# A minibinder against a cyanobacterial nucleotidyl transferase domain

The target was a polymerase nucleotidyl transferase domain-containing protein from Cyanobacteriota, possibly one domain of a longer chain. Its site combined an exposed helix, neighbouring loops and strands bearing acidic side chains. A helical minibinder of 69 residues met it mainly through its first two helices.

Target sequence: MSHSPKSLPILQQITEKQSQIEELCQRNQVARLELFGSATSNRFSETASDVDFLVEFAINTPHGAADRFFGLKQGLSELLGYTIDLVEIQTIKNPYFLEAIAPQRLQIYGT

Starting binder: QLLSPKEARRLITDFFEKFYNLVKKKNKAKKEKLDELIYKSMREFQSSGKPFTKEELEKFFKDFEEKLQ

Computed backbone of the complex, before any changes:
């Protein structure tokens, strides 16, 4: 089956690899994963853009936290083939940032 | 020459990821203690909210490496 010339390969890959993304999220104790930024828009550049994800982990203890964060970041990069910019929602102290990205958030995991 | 928030976040994450990968490979016995330090340090940097130049971040990264060796 061919894809439309207008469809973004990143969105198609996320759809096609949803099961693998879900398994990765479960393995890394993810409660919620969202795509945001340029990957949700027509401005995404396949060669120049990072893919931005916002994550909330189900476990907040410092034990194992680096494994969860880097395991998810590296797993998403390996699975999708893009440079991943991963932002943990609990580290954001600036409520303006969250409000600014609200129109560009697309939930991927945690329904 | 202030970095954008996204540029700063990327440099900070990349720095700590390199450190994480080195620790993961070389010494499993030390990994647990160092993982908590790596993540805590990264979170403190990323949550500070203040702007950085690239030079300021690079200076901090150098100082951080020296203190941990």
């Amino acid at each position: 089956m061919s894809h439309s010339p207008k469809s973004l390969p990143i969105l198609q890959q996320i759809t096609e690899k949803q099961s693998q993304i879900e398994e990765l999220c479960q393995r890394n104790q993810v409660a919620r994963l969202e795509l945001f930024g340029s990957a949700t828009s027509n401005r995404f550049s396949e060669t120049a853009s990072d893919v931005d994800f916002l994550v909330e982990f189900a476990i907040n203890t410092p034990h194992g936290a680096a494994d969860r964060f880097f395991g998810l970041k590296q797993g998403l990069s390996e699975l999708l083939g893009y440079t991943i910019d991963l932002v943990e929602i609990q580290t954001i102290k600036n409520p303006y940032f969250l409000e600014a990205i609200a129109p560009q958030r697309l939930q991927i995991y945690g329904t | 020459q202030l970095l954008s928030p996204k540029e700063a976040r990327r440099l900070i994450t990349d720095f700590f990821e390199k450190f994480y990968n080195l620790v993961k490979k070389k010494n499993k016995a030390k990994k647990e203690k160092l993982d908590e330090l790596i993540y805590k340090s990264m979170r403190e940097f990323q949550s500070s909210g203040k702007p950085f130049t690239k030079e300021e971040l690079e200076k901090f990264f150098k100082d951080f490496e020296e203190k941990l060796q």

All structures and binding outcomes here were computed, not measured, and may be mistaken. Every swap was in the binder, and each mutant was built on and compared with the reference, the best design up to that point.

## The target helix and its flanking loops

The first mutant was p.Glu17Ala/p.Glu32Pro. Glu17 had met target Phe70, Lys73 and Gln74, and Glu32 had leaned on target His63. Against the target, the pair made for an essentially unchanged binder in the prediction. Ala17 kept only Phe70 and Pro32 had no lasting partner, so the lost contacts, including the salt bridge to Lys73, seemed dispensable.

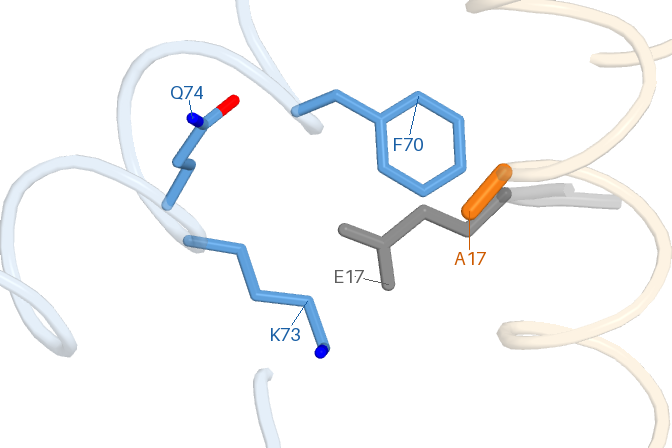
Binder p.Glu17Ala beside target Phe70, Lys73 and Gln74, with the old side chain gray, the new one orange and target residues blue. Each close-up shows one of several predicted models, with close polar atoms joined by dashes; a bond that most other predictions lack is treated as absent in the text.

Next came p.Lys31Asp/p.Glu36Asn/p.Tyr39Arg/p.Met42Tyr. On the target, Lys31 had paired with Asp67, Glu36 had touched Pro62 and His63, Tyr39 had spanned Ala65, Ala66, Phe69 and Glu88, and Met42 had met Phe69 and Phe70. Binding-wise, the mutant was predicted to be impaired. Arg39 formed a salt bridge with Glu88, but Asn36 lost His63 and Tyr42 lost Phe70. Asp31 gave up its bridge and put negative charge near Asp67, one plausible cost.

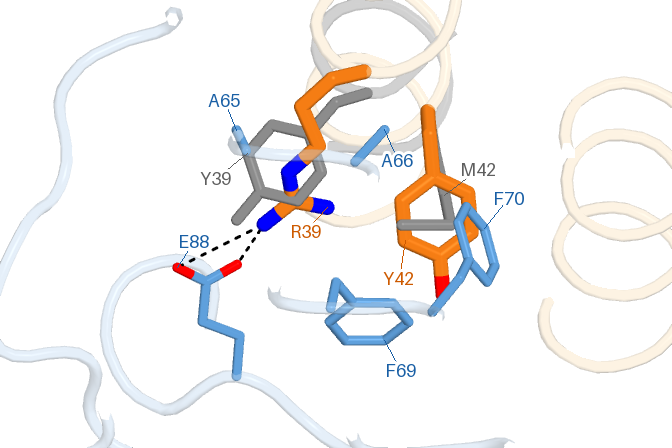
Binder p.Tyr39Arg/p.Met42Tyr with target Ala65, Ala66, Phe69, Phe70 and Glu88.

In p.Glu32Met/p.Glu36Arg, two acids lying against the target's Pro62–His63 loop were replaced. This kept modelled affinity about where it was. Met32 found no steady partner and Arg36 only grazed Pro62, suggesting that neither acid was essential.

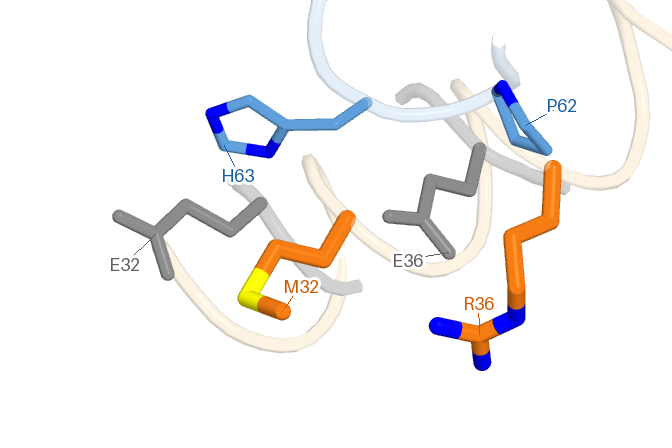
Binder p.Glu32Met/p.Glu36Arg near target Pro62 and His63.

The mutant p.Phe16Val/p.Tyr20Lys/p.Glu36Gln/p.Arg43Gln altered both helices. Phe16 had brushed target Phe70, and Tyr20 had covered Ala66, Asp67 and Phe70. Glu36 had met the Pro62 loop, and Arg43 had reached Thr91 and the Gln90 backbone. The combination was likely a large setback. Val16 touched Phe70, Lys20 bridged to Asp67 and Gln36 kept Pro62, but Gln43 hardly reached Thr91. The new charge pair perhaps could not repay the loss of two rings and the arginine's reach.

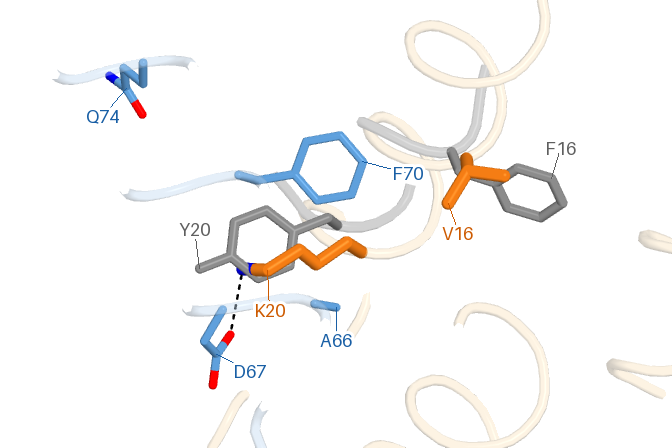
Binder p.Phe16Val/p.Tyr20Lys with target Ala66, Asp67, Phe70 and Gln74.

In p.Tyr39Trp/p.Arg43Leu/p.Ser47Glu/p.Leu57Lys, Tyr39 had hydrogen-bonded to target Glu88, Arg43 and Ser47 had met the loop-side stretch from Gln90 to Lys93, and Leu57 had lain outside the interface. Modelling suggested poorer binding. Trp39 lay on target Asn60, Thr61 and Pro62, and Glu47 paired with Lys93, while Leu43 and Lys57 held nothing. Losing the arginine may have hurt, though no swap was isolated.

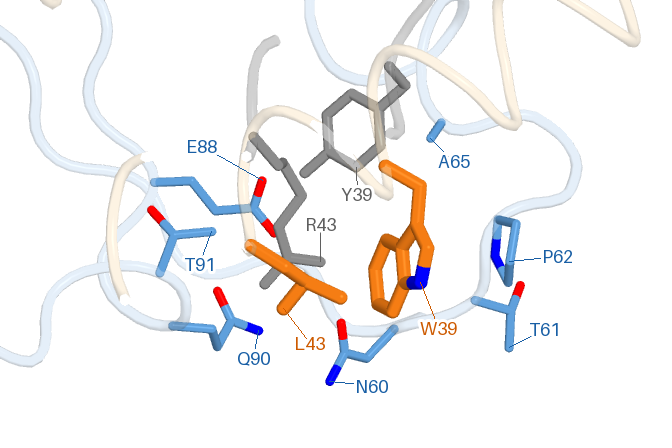
Binder p.Tyr39Trp/p.Arg43Leu among target Asn60, Thr61, Pro62, Glu88, Gln90 and Thr91.

Then came p.Arg9Gln/p.Glu36Leu/p.Tyr39Trp/p.Met42Phe. Arg9 had bridged to target Asp85 and rested on Val87, while the other three had covered Pro62, His63 and the target helix. The predicted strength of binding persisted. The binder shifted, with Gln9 skimming the strand and binder Arg10 taking over Asp85. Leu36 met Pro62, Trp39 hydrogen-bonded to Asn60 and Phe42 met Phe69, so new contacts may have offset those lost.

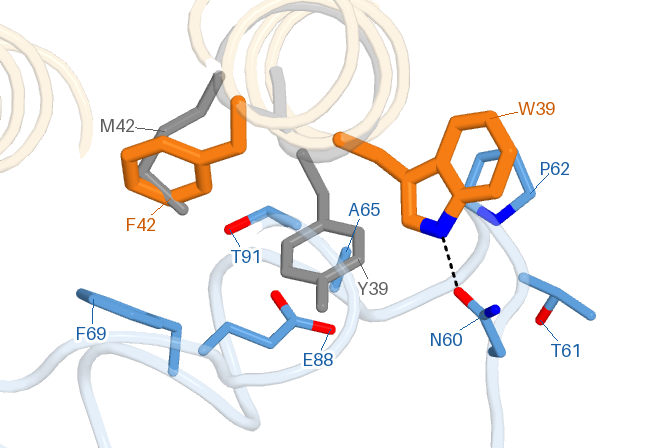
Binder p.Tyr39Trp/p.Met42Phe, with the old binder laid onto the new pose, near target Asn60, Pro62, Phe69 and Glu88.

## The Asp85 strand and the first binder helix

The mutant p.Arg9His/p.Phe19Leu replaced the arginine on target Asp85 and Val87, and a phenylalanine with no stable target contact. Against the target, it made for a better predicted binder and became the reference. His9 kept Val87 and hydrogen-bonded to both Asp85 and the Leu86 backbone. Elsewhere, binder Phe16 settled on Phe70 and Asp35 on Gly64. The compact, polar ring may have suited the strand, although Leu19, still off the interface, could have acted through the binder's own packing.

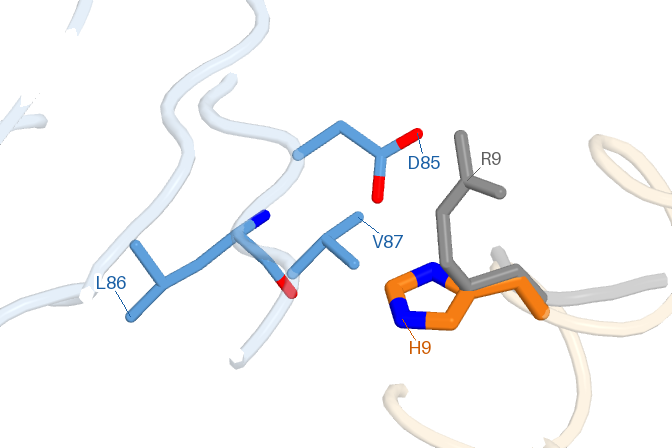
Binder p.Arg9His beside target Asp85, Leu86 and Val87.

On this reference came p.His9Tyr/p.Tyr20Trp/p.Glu36Tyr/p.Arg43Ser. His9 had held the strand, Tyr20 the target helix and Glu36 target Pro62, while Arg43 had linked target Asn60, Glu88 and Thr91. Binding-wise, the model left this mutant impaired. Tyr9 bonded to the Glu88 backbone and Trp20 added Gln74, but Tyr36 and Ser43 lost contact. Removing the arginine's polar links was again a plausible cause.

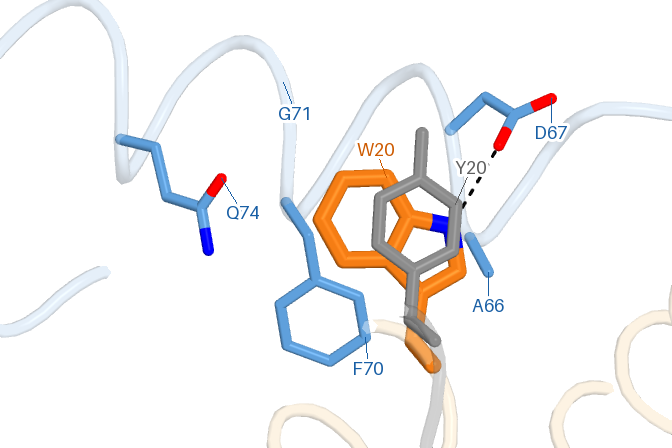
Binder p.Tyr20Trp against target Ala66, Asp67, Phe70 and Gln74.

In p.Glu17Pro/p.Asn21Thr, both old residues had hydrogen-bonded to target Gln74, and Glu17 had also met Phe70 and Lys73. The pair sharply lowered predicted affinity. No reliable pose emerged, so new contacts could not be read. Since alanine had been tolerated at 17, proline probably disrupted the helix itself, as it lacks the backbone NH a helix needs.

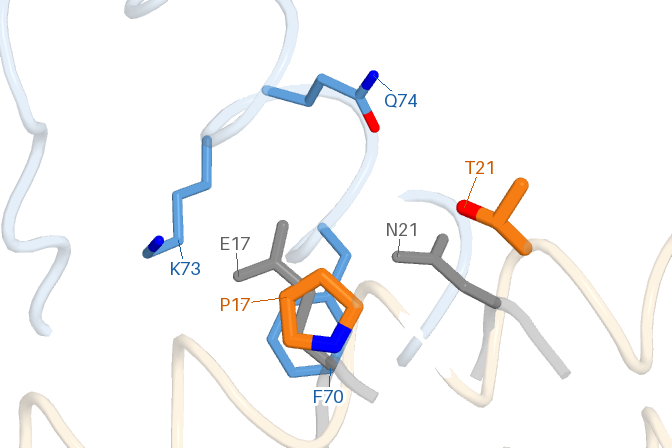
Binder p.Glu17Pro/p.Asn21Thr with target Phe70, Lys73 and Gln74.

## The second binder helix, from the Asn60 loop to Lys93

The mutant p.Asp35Tyr/p.Gln46Ser removed an acid bonded to the backbone of target Gly64 and Ala66, close to the like-charged Asp67, and a glutamine resting on Thr91. It was likely a wash. Tyr35 leaned on Ala66, Ser46 scarcely reached Thr91, and binder Lys31 lost its bridge to Asp67. Added packing and relief from repulsion may have balanced the lost bonds.

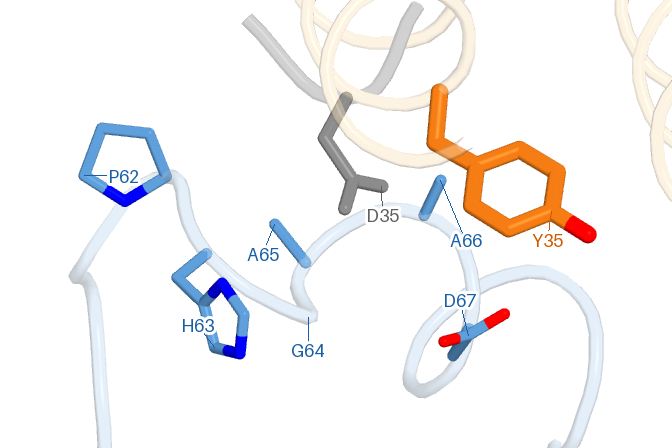
Binder p.Asp35Tyr beside target Gly64, Ala65, Ala66 and Asp67.

In p.Tyr39Gln/p.Gln46Phe, Tyr39 had by now covered target Asn60, Thr61, Pro62 and Ala65, and Gln46 had touched Thr91. The calculation suggested poorer binding. Gln39 kept only Pro62 and a bond to the Asn60 backbone, Phe46 met Ile92, and binder Arg43 lost its bridge to Glu88. The loop probably preferred a broad ring to a slender amide.

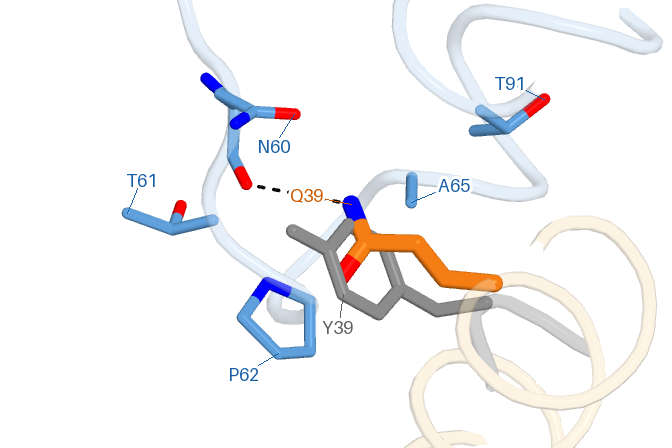
Binder p.Tyr39Gln with target Asn60, Thr61, Pro62 and Ala65.

Next was p.Lys6Arg/p.Ile38Met/p.Tyr39Trp/p.Gln46Leu. Lys6 had paired with target Asp52 and Asp85, Ile38 had just grazed Ala66 and Phe70, Tyr39 had lain on the Asn60 loop, and Gln46 on Thr91. The predicted strength of binding grew, and this mutant became the reference. Arg6 kept both bridges and Leu46 only brushed Thr91. Met38 reached Ala66, Phe69 and Phe70, while Trp39 covered the loop and bonded to Asn60 and the Thr61 backbone. Fuller hydrophobic packing was a reasonable explanation, though earlier mutants carrying Trp39 had not improved.

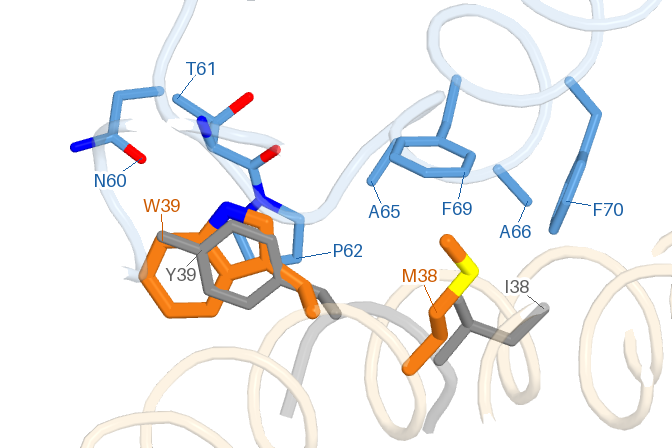
Binder p.Ile38Met/p.Tyr39Trp with target Asn60, Thr61, Pro62, Ala66, Phe69 and Phe70.

The mutant p.Met42Phe/p.Ser47Glu changed two residues that had only skimmed target Thr91, with Ser47 also near Lys93 and Asn94. Against the target, it made for a worse predicted binder. Phe42 gained Phe69 and Glu47 touched Lys93 without a salt bridge, while binder His9 lost its bond to Leu86. Glutamate may have fitted this edge poorly, but the contacts gave no clear cause.

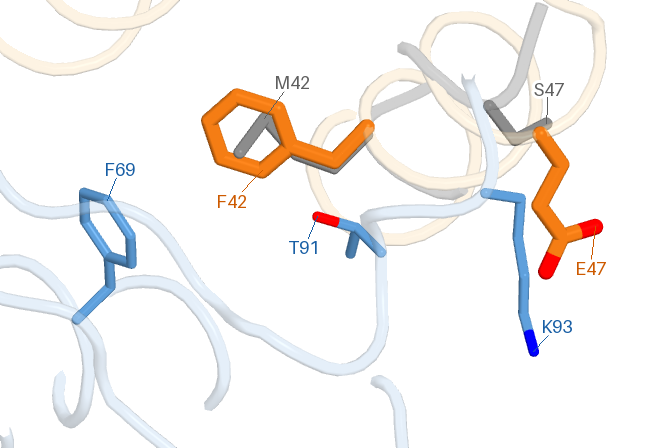
Binder p.Met42Phe/p.Ser47Glu near target Phe69, Thr91 and Lys93.

In p.Lys31Phe/p.Ser47Glu, Lys31 had paired with target Asp67 and Ser47 had lain lightly by Lys93. Binding-wise, the mutant was predicted to be severely impaired. Phe31 hardly met Asp67, Glu47 pressed on Thr91 and Lys93, and binder Met38 slipped off Ala66. Losing the positive charge may have compounded a cost from Glu47, although the bridge itself had once vanished without penalty.

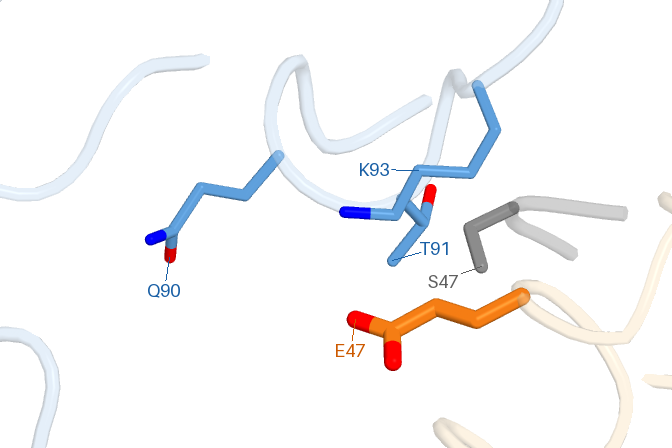
Binder p.Ser47Glu beside target Gln90, Thr91 and Lys93.

The mutant p.Glu36Leu/p.Met42Phe replaced residues lying on target Pro62 and near Thr91. It left computed affinity about the same. Leu36 kept Pro62, Phe42 met Phe69 and Thr91, and binder His9 again lost its Leu86 bond. This pointed to Glu47 as the likelier liability in p.Met42Phe/p.Ser47Glu, unless Leu36 was compensating here.

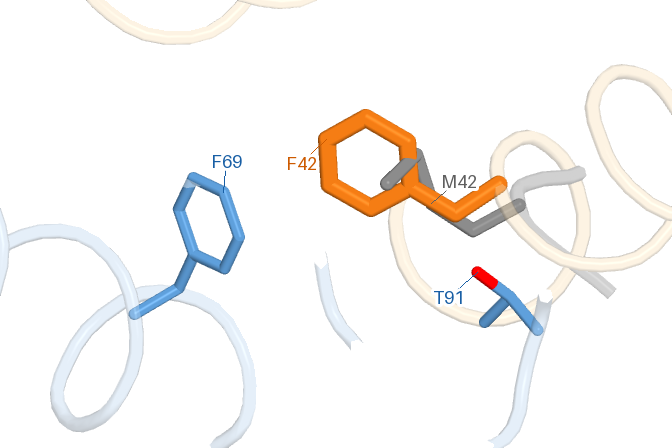
Binder p.Met42Phe with target Phe69 and Thr91.

## The acidic strands and the Phe70 face

With p.Arg6Lys/p.His9Arg, two starting residues returned. Arg6 had bridged target Asp52 and Asp85, and His9 had met Leu86 and Val87. The reversal was likely a wash. Lys6 paired with Asp52 and Arg9 with Asp85, so the acids apparently accepted either arrangement, and histidine was not essential in this background.

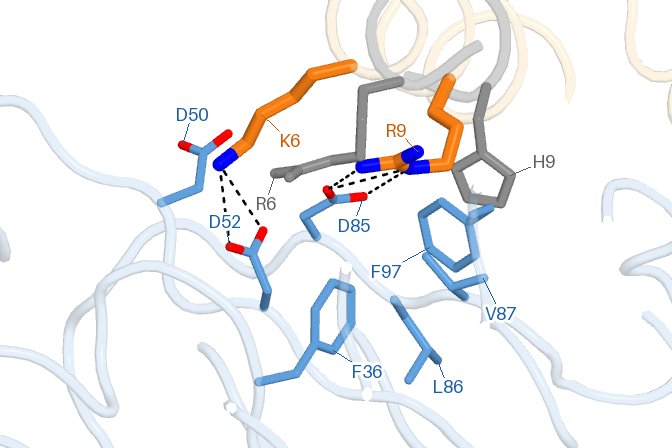
Binder p.Arg6Lys/p.His9Arg with target Asp50, Asp52, Asp85, Leu86 and Val87.

In p.Phe16Ala/p.Glu17Leu/p.Asp35Glu/p.Glu36Asp, Phe16 and Glu17 had rested on target Phe70, with Glu17 also bridging to Lys73. Asp35 had held the backbone of Gly64 and Ala66, and Glu36 had touched Pro62. Modelling suggested far poorer binding. Ala16 and Leu17 still met Phe70 and Glu35 kept the backbone bonds, but Asp36 only grazed Pro62. Binder Met38 lost Phe69, and Trp39 its bond to Asn60. Shrinking Phe16 was a plausible cause, since both mutants that did so fell heavily, though neither changed it alone.

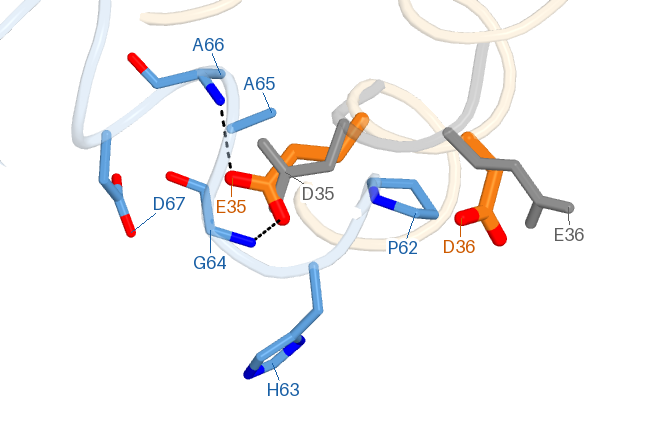
Binder p.Asp35Glu/p.Glu36Asp along target Pro62, Gly64, Ala66 and Asp67.

## What the target favored

The best design carried p.Lys6Arg/p.Arg9His/p.Phe19Leu/p.Ile38Met/p.Tyr39Trp/p.Gln46Leu. It was predicted to bind better than the start, with a confidently modelled interface.

Final binder: QLLSPREAHRLITDFFEKLYNLVKKKNKAKKEKLDELMWKSMREFLSSGKPFTKEELEKFFKDFEEKLQ

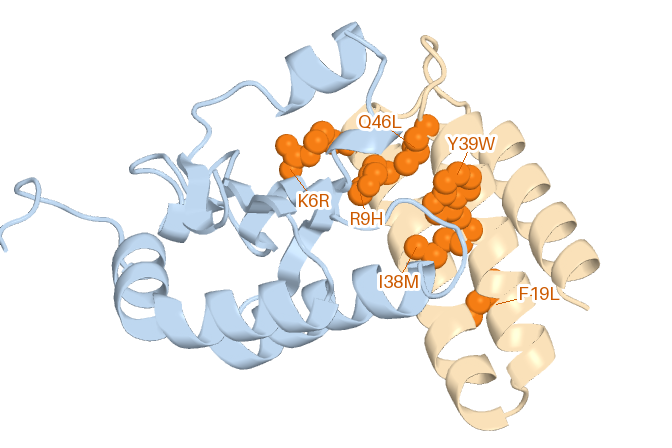
The whole final complex, with the target pale blue, the binder pale orange and side chains that differ from the start as orange spheres.

The predictions favored hydrophobic cover over target Ala66, Phe69 and Phe70, supplied by binder Phe16, Tyr20 and Met38, and a large ring at 39 on the target's Asn60–Pro62 loop. Around these they favored positive charge facing the target's acids: arginine or lysine at 6 for Asp52, Lys31 for Asp67 and Arg43 for Glu88. Histidine or arginine at 9 suited the Asp85 strand. Binder positions 32 and 36 tolerated varied chemistry, and 42 accepted methionine or phenylalanine.

The predictions argued against proline within the first helix, smaller side chains at 16, replacing Tyr20, Lys31 or Arg43, and glutamate at 47. Because these swaps always came with others, each warning remained an inference.